Engineer: The target is UPF0102 protein ENK29_02220, from Gammaproteobacteria: MERAVPSPSQAAGRKAEDLACDHLRARGLTCLARNFRCRQGEIDLVMKEGDTIVFVEVRARRGTRFGSAEESIDWRKQRKIVATARHFLHIRRLYSCAARFDVITLSGNEDRTRIRWIRDAFTAG

The starting binder is a nanobody, numbered sequentially: QVQLVESGGGLVQPGGSLRLSCAASGFTLEKYVMNWYRQVPGQGLEWVTSINEKGIRNYADSVKGRFTVSRDNPKSTVSLQMNSLKPEDTGVYYCMAVEPNHEDDGHWGQGTQVTVSS

Predicted structure:
């Protein structure tokens, strides 16, 4: 006799960025910074995967599963993220590290949250 | 065939300690990131800690300094030493295994109850 194994895709009352960070940490990444801001823009999460610095944009969408709009960030926002990431690398003296830009999307309601991790969602150009 | 079985839960007074164990079978533990999650009454499922395939540990802020995760790959086990327990730590603790950087949900255990109460 086998009971259903829990598959936790939800967390009531928690902020999207907290859920995204925990999701990535559960998969082996470490958190270097949250909500990093400078004059050029803001980055939701800065993570490390091995020797790679991963800049993460967190997006929460009600009722949205997937689509072209969910998987893309307009180019102006991409430019701001890239500029902010370069500043982060400079002030932390991370000149030789590889860098990557990922997206975490959260969809559904507070009772059921689906988390998607989109690796290499865009490039610095 | 993949199975994770947690043990070591129980009732303990505030300030006490417990050691949870997670026994794995049906897969090669050493290539996985091993996790502990907990279901706290009145709150959703919460990530607690992980230990990756290289032994690097991560902790939620709420448990850092009080909990220590460890793995024993030859014995296919992961342990969670919980010290200085608080009533807020009460919940069902689940072991979870996932391949590094894998998007899919991992393998989950059935959980073990931890109750911290005077």

Where does it sit?

Analyst: Around the target's helix end at D22 to R27, the loop that follows, and strand residues E49 and W117. Every structure and binding effect here is computed, not measured.

Engineer: Binder N101, in CDR3, hydrogen-bonds to target E49 and rests against W117. Would N101D change binding?

Analyst: Essentially no, the predictions say. Aspartate only grazes target R119, so the asparagine's contacts seem dispensable.

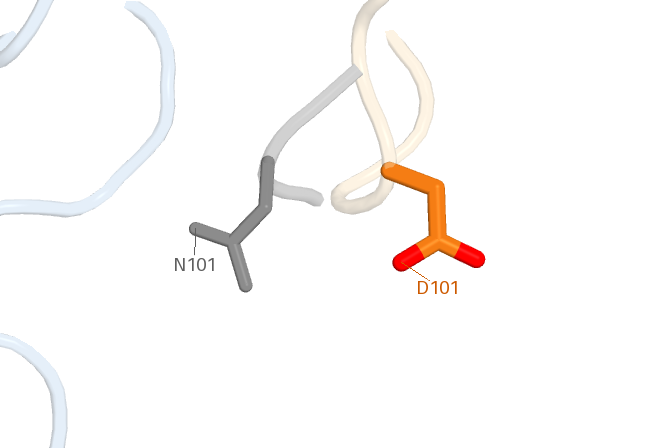
N101D, with no target residue near enough to draw; close-ups show old side chains gray, new ones orange and target residues blue. These views use one predicted model apiece and draw its polar contacts as dashes; the text counts only contacts that most of the models share.

Engineer: CDR3's E103 lies against target W117 and hydrogen-bonds to its backbone. Does E103L reduce affinity?

Analyst: Yes, predicted affinity falls. Leucine keeps the packing but cannot make that bond, which may be the cost.

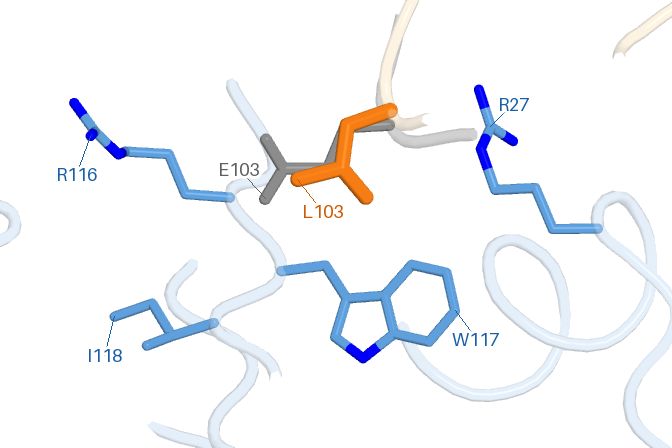
E103L beside target R27, R116, W117 and I118.

Engineer: Y59, in CDR2, bonds to target R25 through its own backbone. Is Y59V worse?

Analyst: No, they're comparable in the model. Valine keeps the bond, which needs no particular side chain.

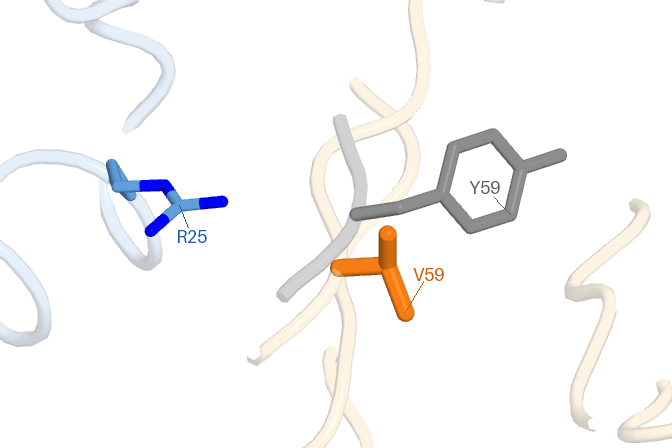
Y59V beside target R25.

Engineer: Would N101Y, replacing the asparagine against target E49 and W117, bind any differently?

Analyst: Yes, more strongly by prediction, and it becomes the baseline. Tyrosine lies against target G28, L29 and E49 and hydrogen-bonds to the G50 backbone, while its own backbone bonds to R27 and R119. Binder E103 gains a bond to target H23, though binder N58 and Y59 lose theirs. The ring probably covers surface that asparagine cannot reach.

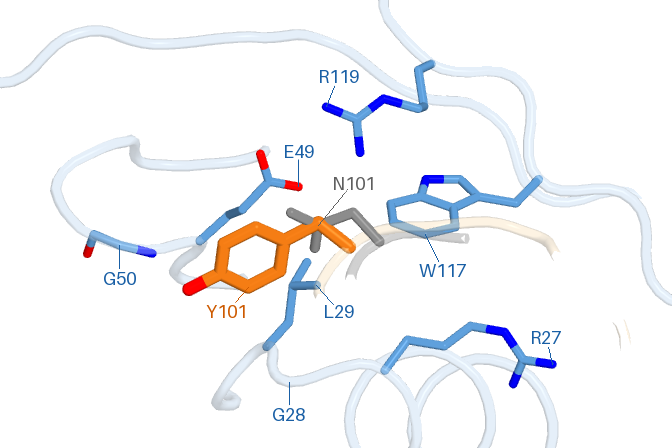
N101Y among target R27, G28, L29, E49, G50 and R119.

Engineer: N35, in CDR1, touches target A26 and hydrogen-bonds to its backbone. Does N35F lower affinity?

Analyst: Yes, predicted affinity drops sharply, and no reliable pose emerges. Phenylalanine cannot form the bond and is probably too bulky here.

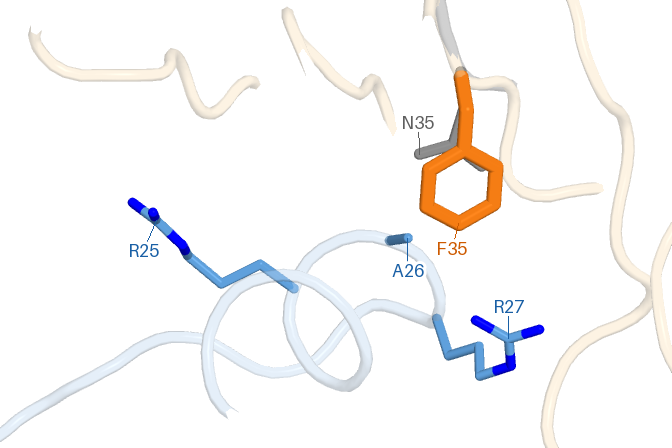
N35F overlaid on the baseline pose, near target R25, A26 and R27.

Engineer: Binder Y59 now only brushes target R25. Is Y59I a poorer binder?

Analyst: No, it's predicted to be comparable. The backbone bond to target R25 returns, as does binder N58's bond to target L29, without evident benefit.

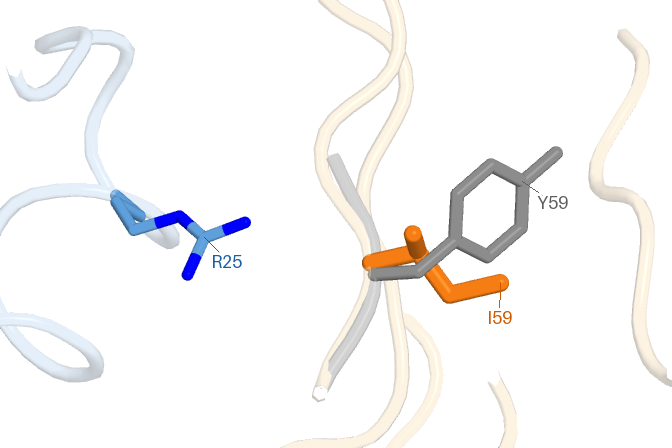
Y59I beside target R25.

Engineer: Binder N52 grazes target G28, while V98 presses on target R27 and D105 skims it. Would N52V+V98I+D105K alter binding?

Analyst: Yes, it's modelled as far weaker, with no dependable pose. Added bulk or positive charge near that arginine could be responsible, but this trial cannot separate the mutations.

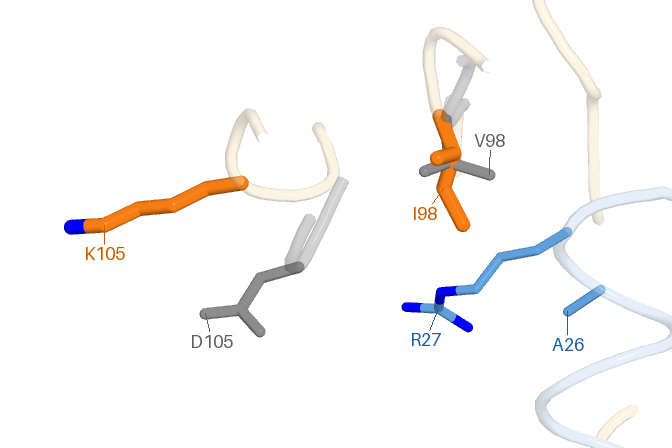
V98I and D105K overlaid on the baseline pose, near target A26 and R27.

Engineer: CDR1's V33 lightly touches target A26, R27 and G28. Does V33M cost affinity?

Analyst: Yes, computed affinity decreases. Methionine settles against target A26 and G28, and some contacts appear elsewhere, but binder Y101 and E103 lose hydrogen bonds. The longer side chain may nudge CDR3 out of place.

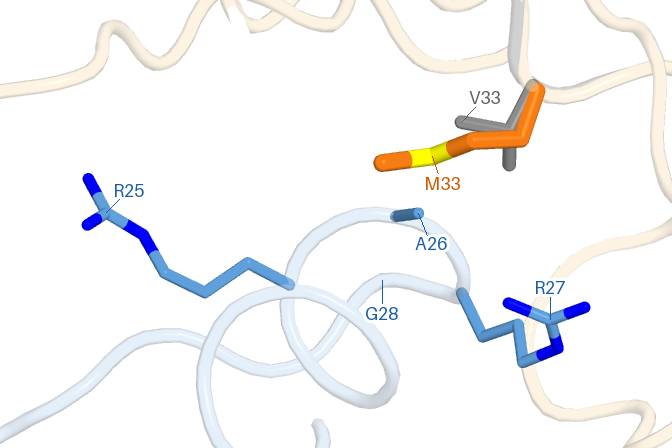
V33M beside target R25, A26, R27 and G28.

Engineer: Is V33F+N35W+Y101F worse? It replaces the binder's two residues by target A26 and the tyrosine bonded to target G50.

Analyst: Yes, far worse by prediction, with no credible pose. The earlier N35F result makes tryptophan a suspect, though no mutation is isolated.

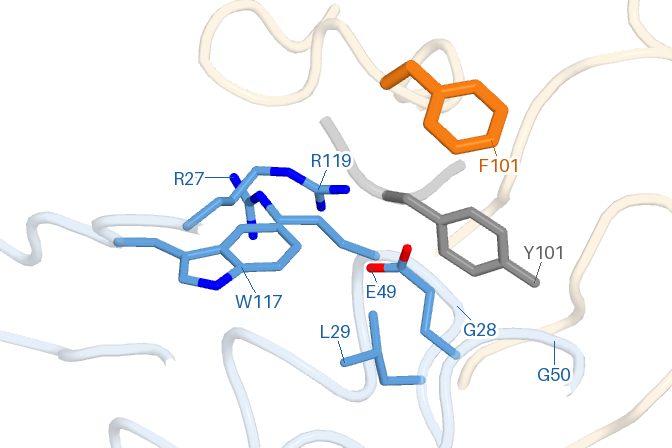
Y101F overlaid on the baseline pose, near target G28, L29, E49 and G50.

Engineer: Binder E103 now bonds to target H23 as well as the W117 backbone. Would E103I make a difference?

Analyst: Essentially none is predicted. Isoleucine gives up both bonds but sits against target W117 and R119, which may compensate. Leucine's setback came on a different baseline, so those bonds aren't always necessary.

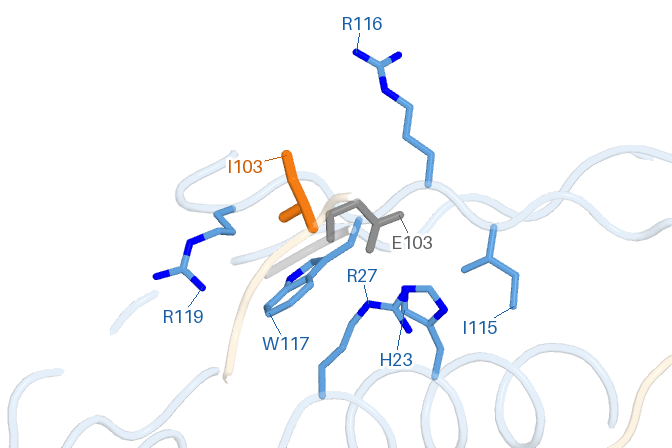
E103I beside target H23, R27, W117 and R119.

Engineer: Binder S50 bonds to the target's R25 backbone, Y101 to its G50, and E103 to its H23 and W117. Does S50D+Y101F+E103D reduce affinity?

Analyst: Yes, steeply in the predictions, and the pose is uncertain. Aspartate at 50 may face a backbone carbonyl unfavorably, and phenylalanine lacks tyrosine's hydroxyl, but the cause is unresolved.

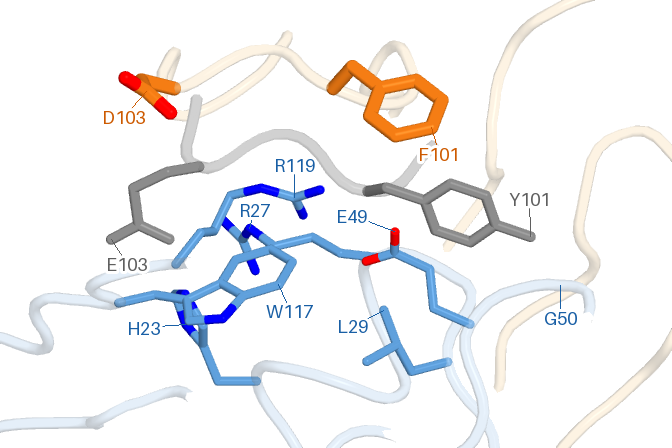
Y101F and E103D overlaid on the baseline pose, near target H23, R27, E49 and W117.

Engineer: CDR3's P100 just brushes target R27. Is P100L worse at binding?

Analyst: No, the model rates them alike. Leucine only skims target R27 and G28. Gains at binder V33, Y37 and Y59 may offset E103's lost hydrogen bonds.

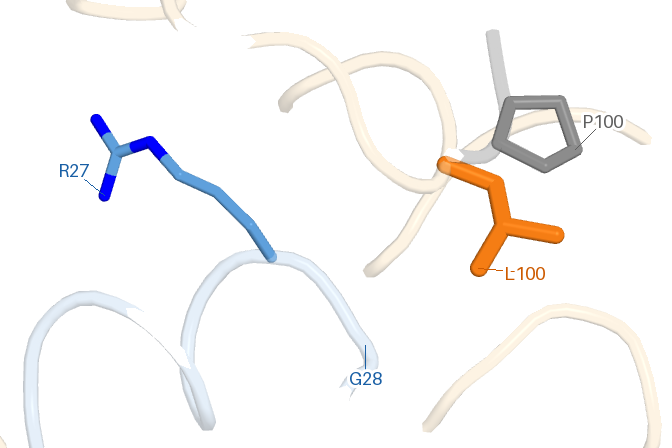
P100L beside target R27 and G28.

Engineer: CDR2's N58 makes light contact with target R25, L29 and T30. Would N58Y shift binding?

Analyst: Yes, it's predicted to be much weaker, with no trustworthy pose. Such light contacts don't explain that, though the ring may simply lack room.

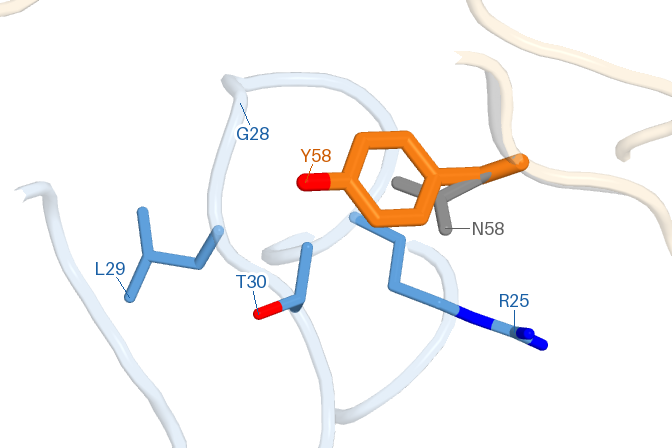
N58Y overlaid on the baseline pose, near target R25, G28, L29 and T30.

Engineer: Binder Y101 spans target G28, L29, E49 and G50. Does Y101W weaken affinity?

Analyst: Yes, modelled affinity falls a long way. Tryptophan finds no stable contact, and binder H102 and E103 lose hydrogen bonds, despite gains outside CDR3. The spot seems to suit tyrosine's shape and hydroxyl rather than any large ring.

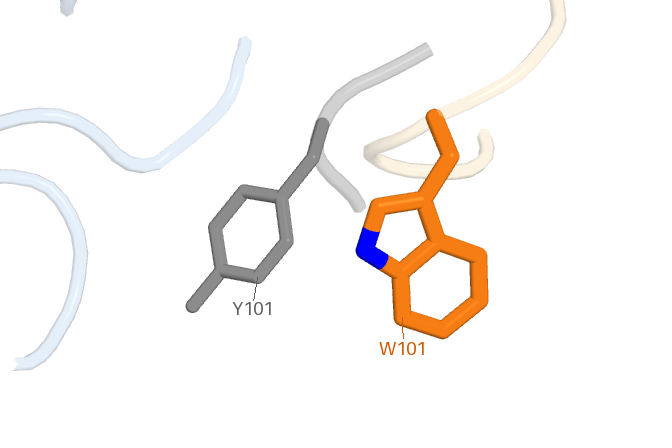
Y101W, with no target residue near enough to draw.

Engineer: Is E103D alone worse than the glutamate bonded to target H23 and W117?

Analyst: No, it's predicted to be better and becomes the baseline. Aspartate keeps those contacts and adds a salt bridge with target R27. The shorter side chain apparently places its charge better. This also points toward S50D or Y101F in the earlier combination.

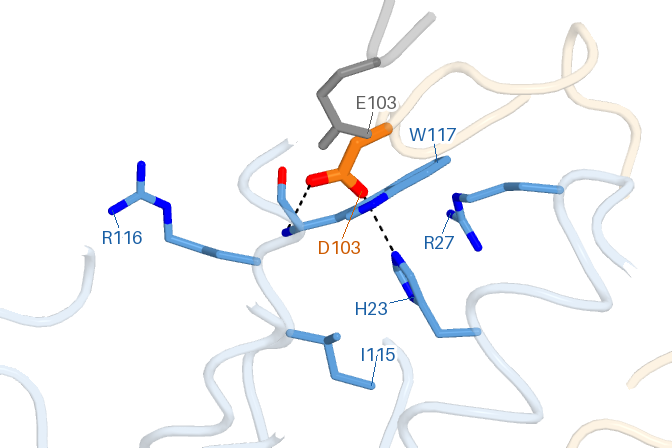
E103D among target H23, R27, I115, R116 and W117.

Engineer: Binder N52 grazes target G28, P100 grazes target R27, and G106 has no lasting contact. Would N52T+P100K+G106E bind differently?

Analyst: Yes, more strongly in the model, so all three enter the baseline. K100 leans on target R27 and forms a salt bridge with E49, E106 pairs with target R27, and T52 stays peripheral. The pose shifts: binder V33, Y37 and W47 gain contacts, while N58 and Y101 lose some. Charge pairing is a plausible reason, but no single mutation can take the credit.

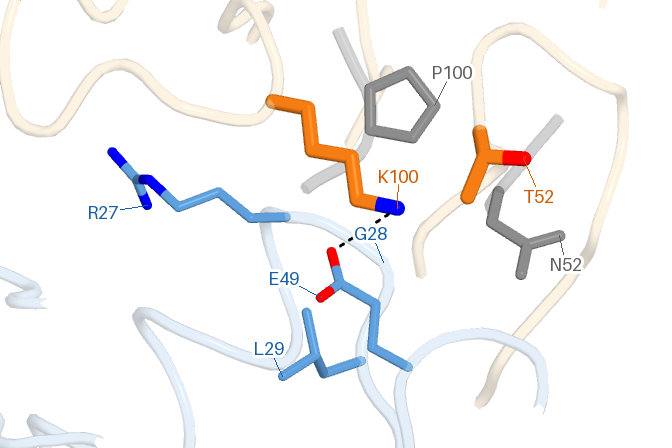
P100K and N52T near target R27, G28, L29 and E49.

Engineer: Binder G55 has no regular contact, V98 rests on target R27, and H102's backbone bonds to that arginine. Does G55D+V98A+H102S lower affinity?

Analyst: Yes, predicted affinity declines. D55 stays clear of the target, and A98 and S102 keep their contacts, but binder Y37 loses its packing on target A26 and binder W47 its bond to target D22. The cause isn't clear from this trial.

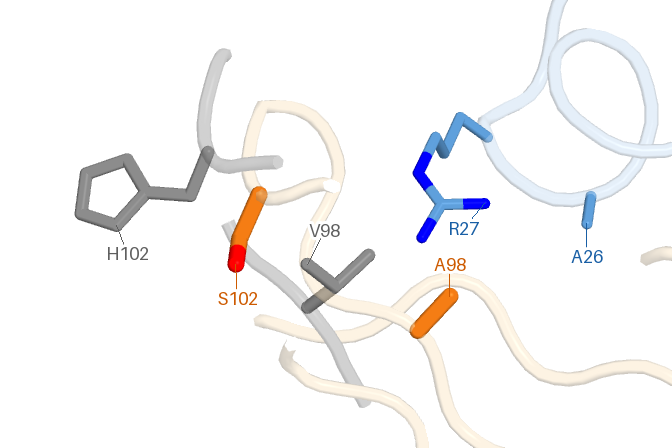
V98A and H102S near target A26 and R27.

Engineer: Is V98A alone, trimming the valine against target R27, worse?

Analyst: Yes, it's computed to be worse. Alanine still meets that arginine, but binder S50 loses its bond to target R25. Valine's extra bulk may steady the fit, and its loss could explain the previous result.

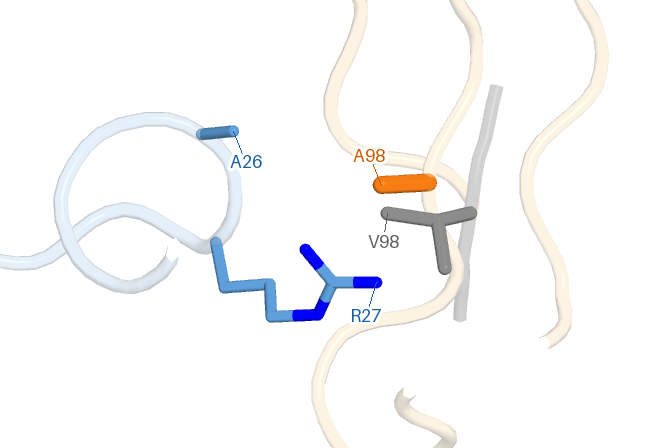
V98A beside target A26 and R27.

Engineer: Which design comes out best overall?

Analyst: The one carrying N52T+P100K+N101Y+E103D+G106E, predicted to bind far better than the start, with a confidently modelled interface: QVQLVESGGGLVQPGGSLRLSCAASGFTLEKYVMNWYRQVPGQGLEWVTSITEKGIRNYADSVKGRFTVSRDNPKSTVSLQMNSLKPEDTGVYYCMAVEKYHDDDEHWGQGTQVTVSS

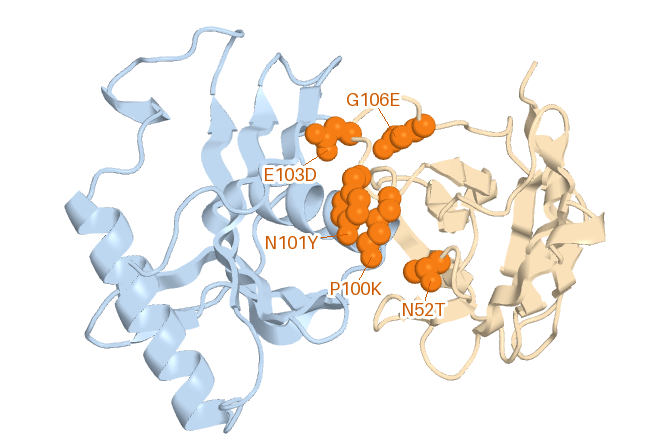
The final complex, target pale blue and binder pale orange, with side chains that differ from the start as orange spheres.

Engineer: So what does this target want from a binder?

Analyst: The predictions favor surrounding target R27 with valines at binder 33 and 98, backbone bonds from 102 and 103, and nearby acids. Aspartate at 103 also engages target H23 and W117. Glutamate at 106 facing target R27 and lysine at 100 facing target E49 are supported only as part of a combination. Binder 101 does best as tyrosine, which ends up against target E49, W117 and R119.

At the helix end, they favor keeping the binder's small, polar N35 and S50 bonded to the target backbone, with framework Y37 and W47 packed alongside. Binder 59 tolerates substitution. They disfavor bulky rings at binder 35 and 58, tryptophan at 101, methionine at 33 and alanine at 98.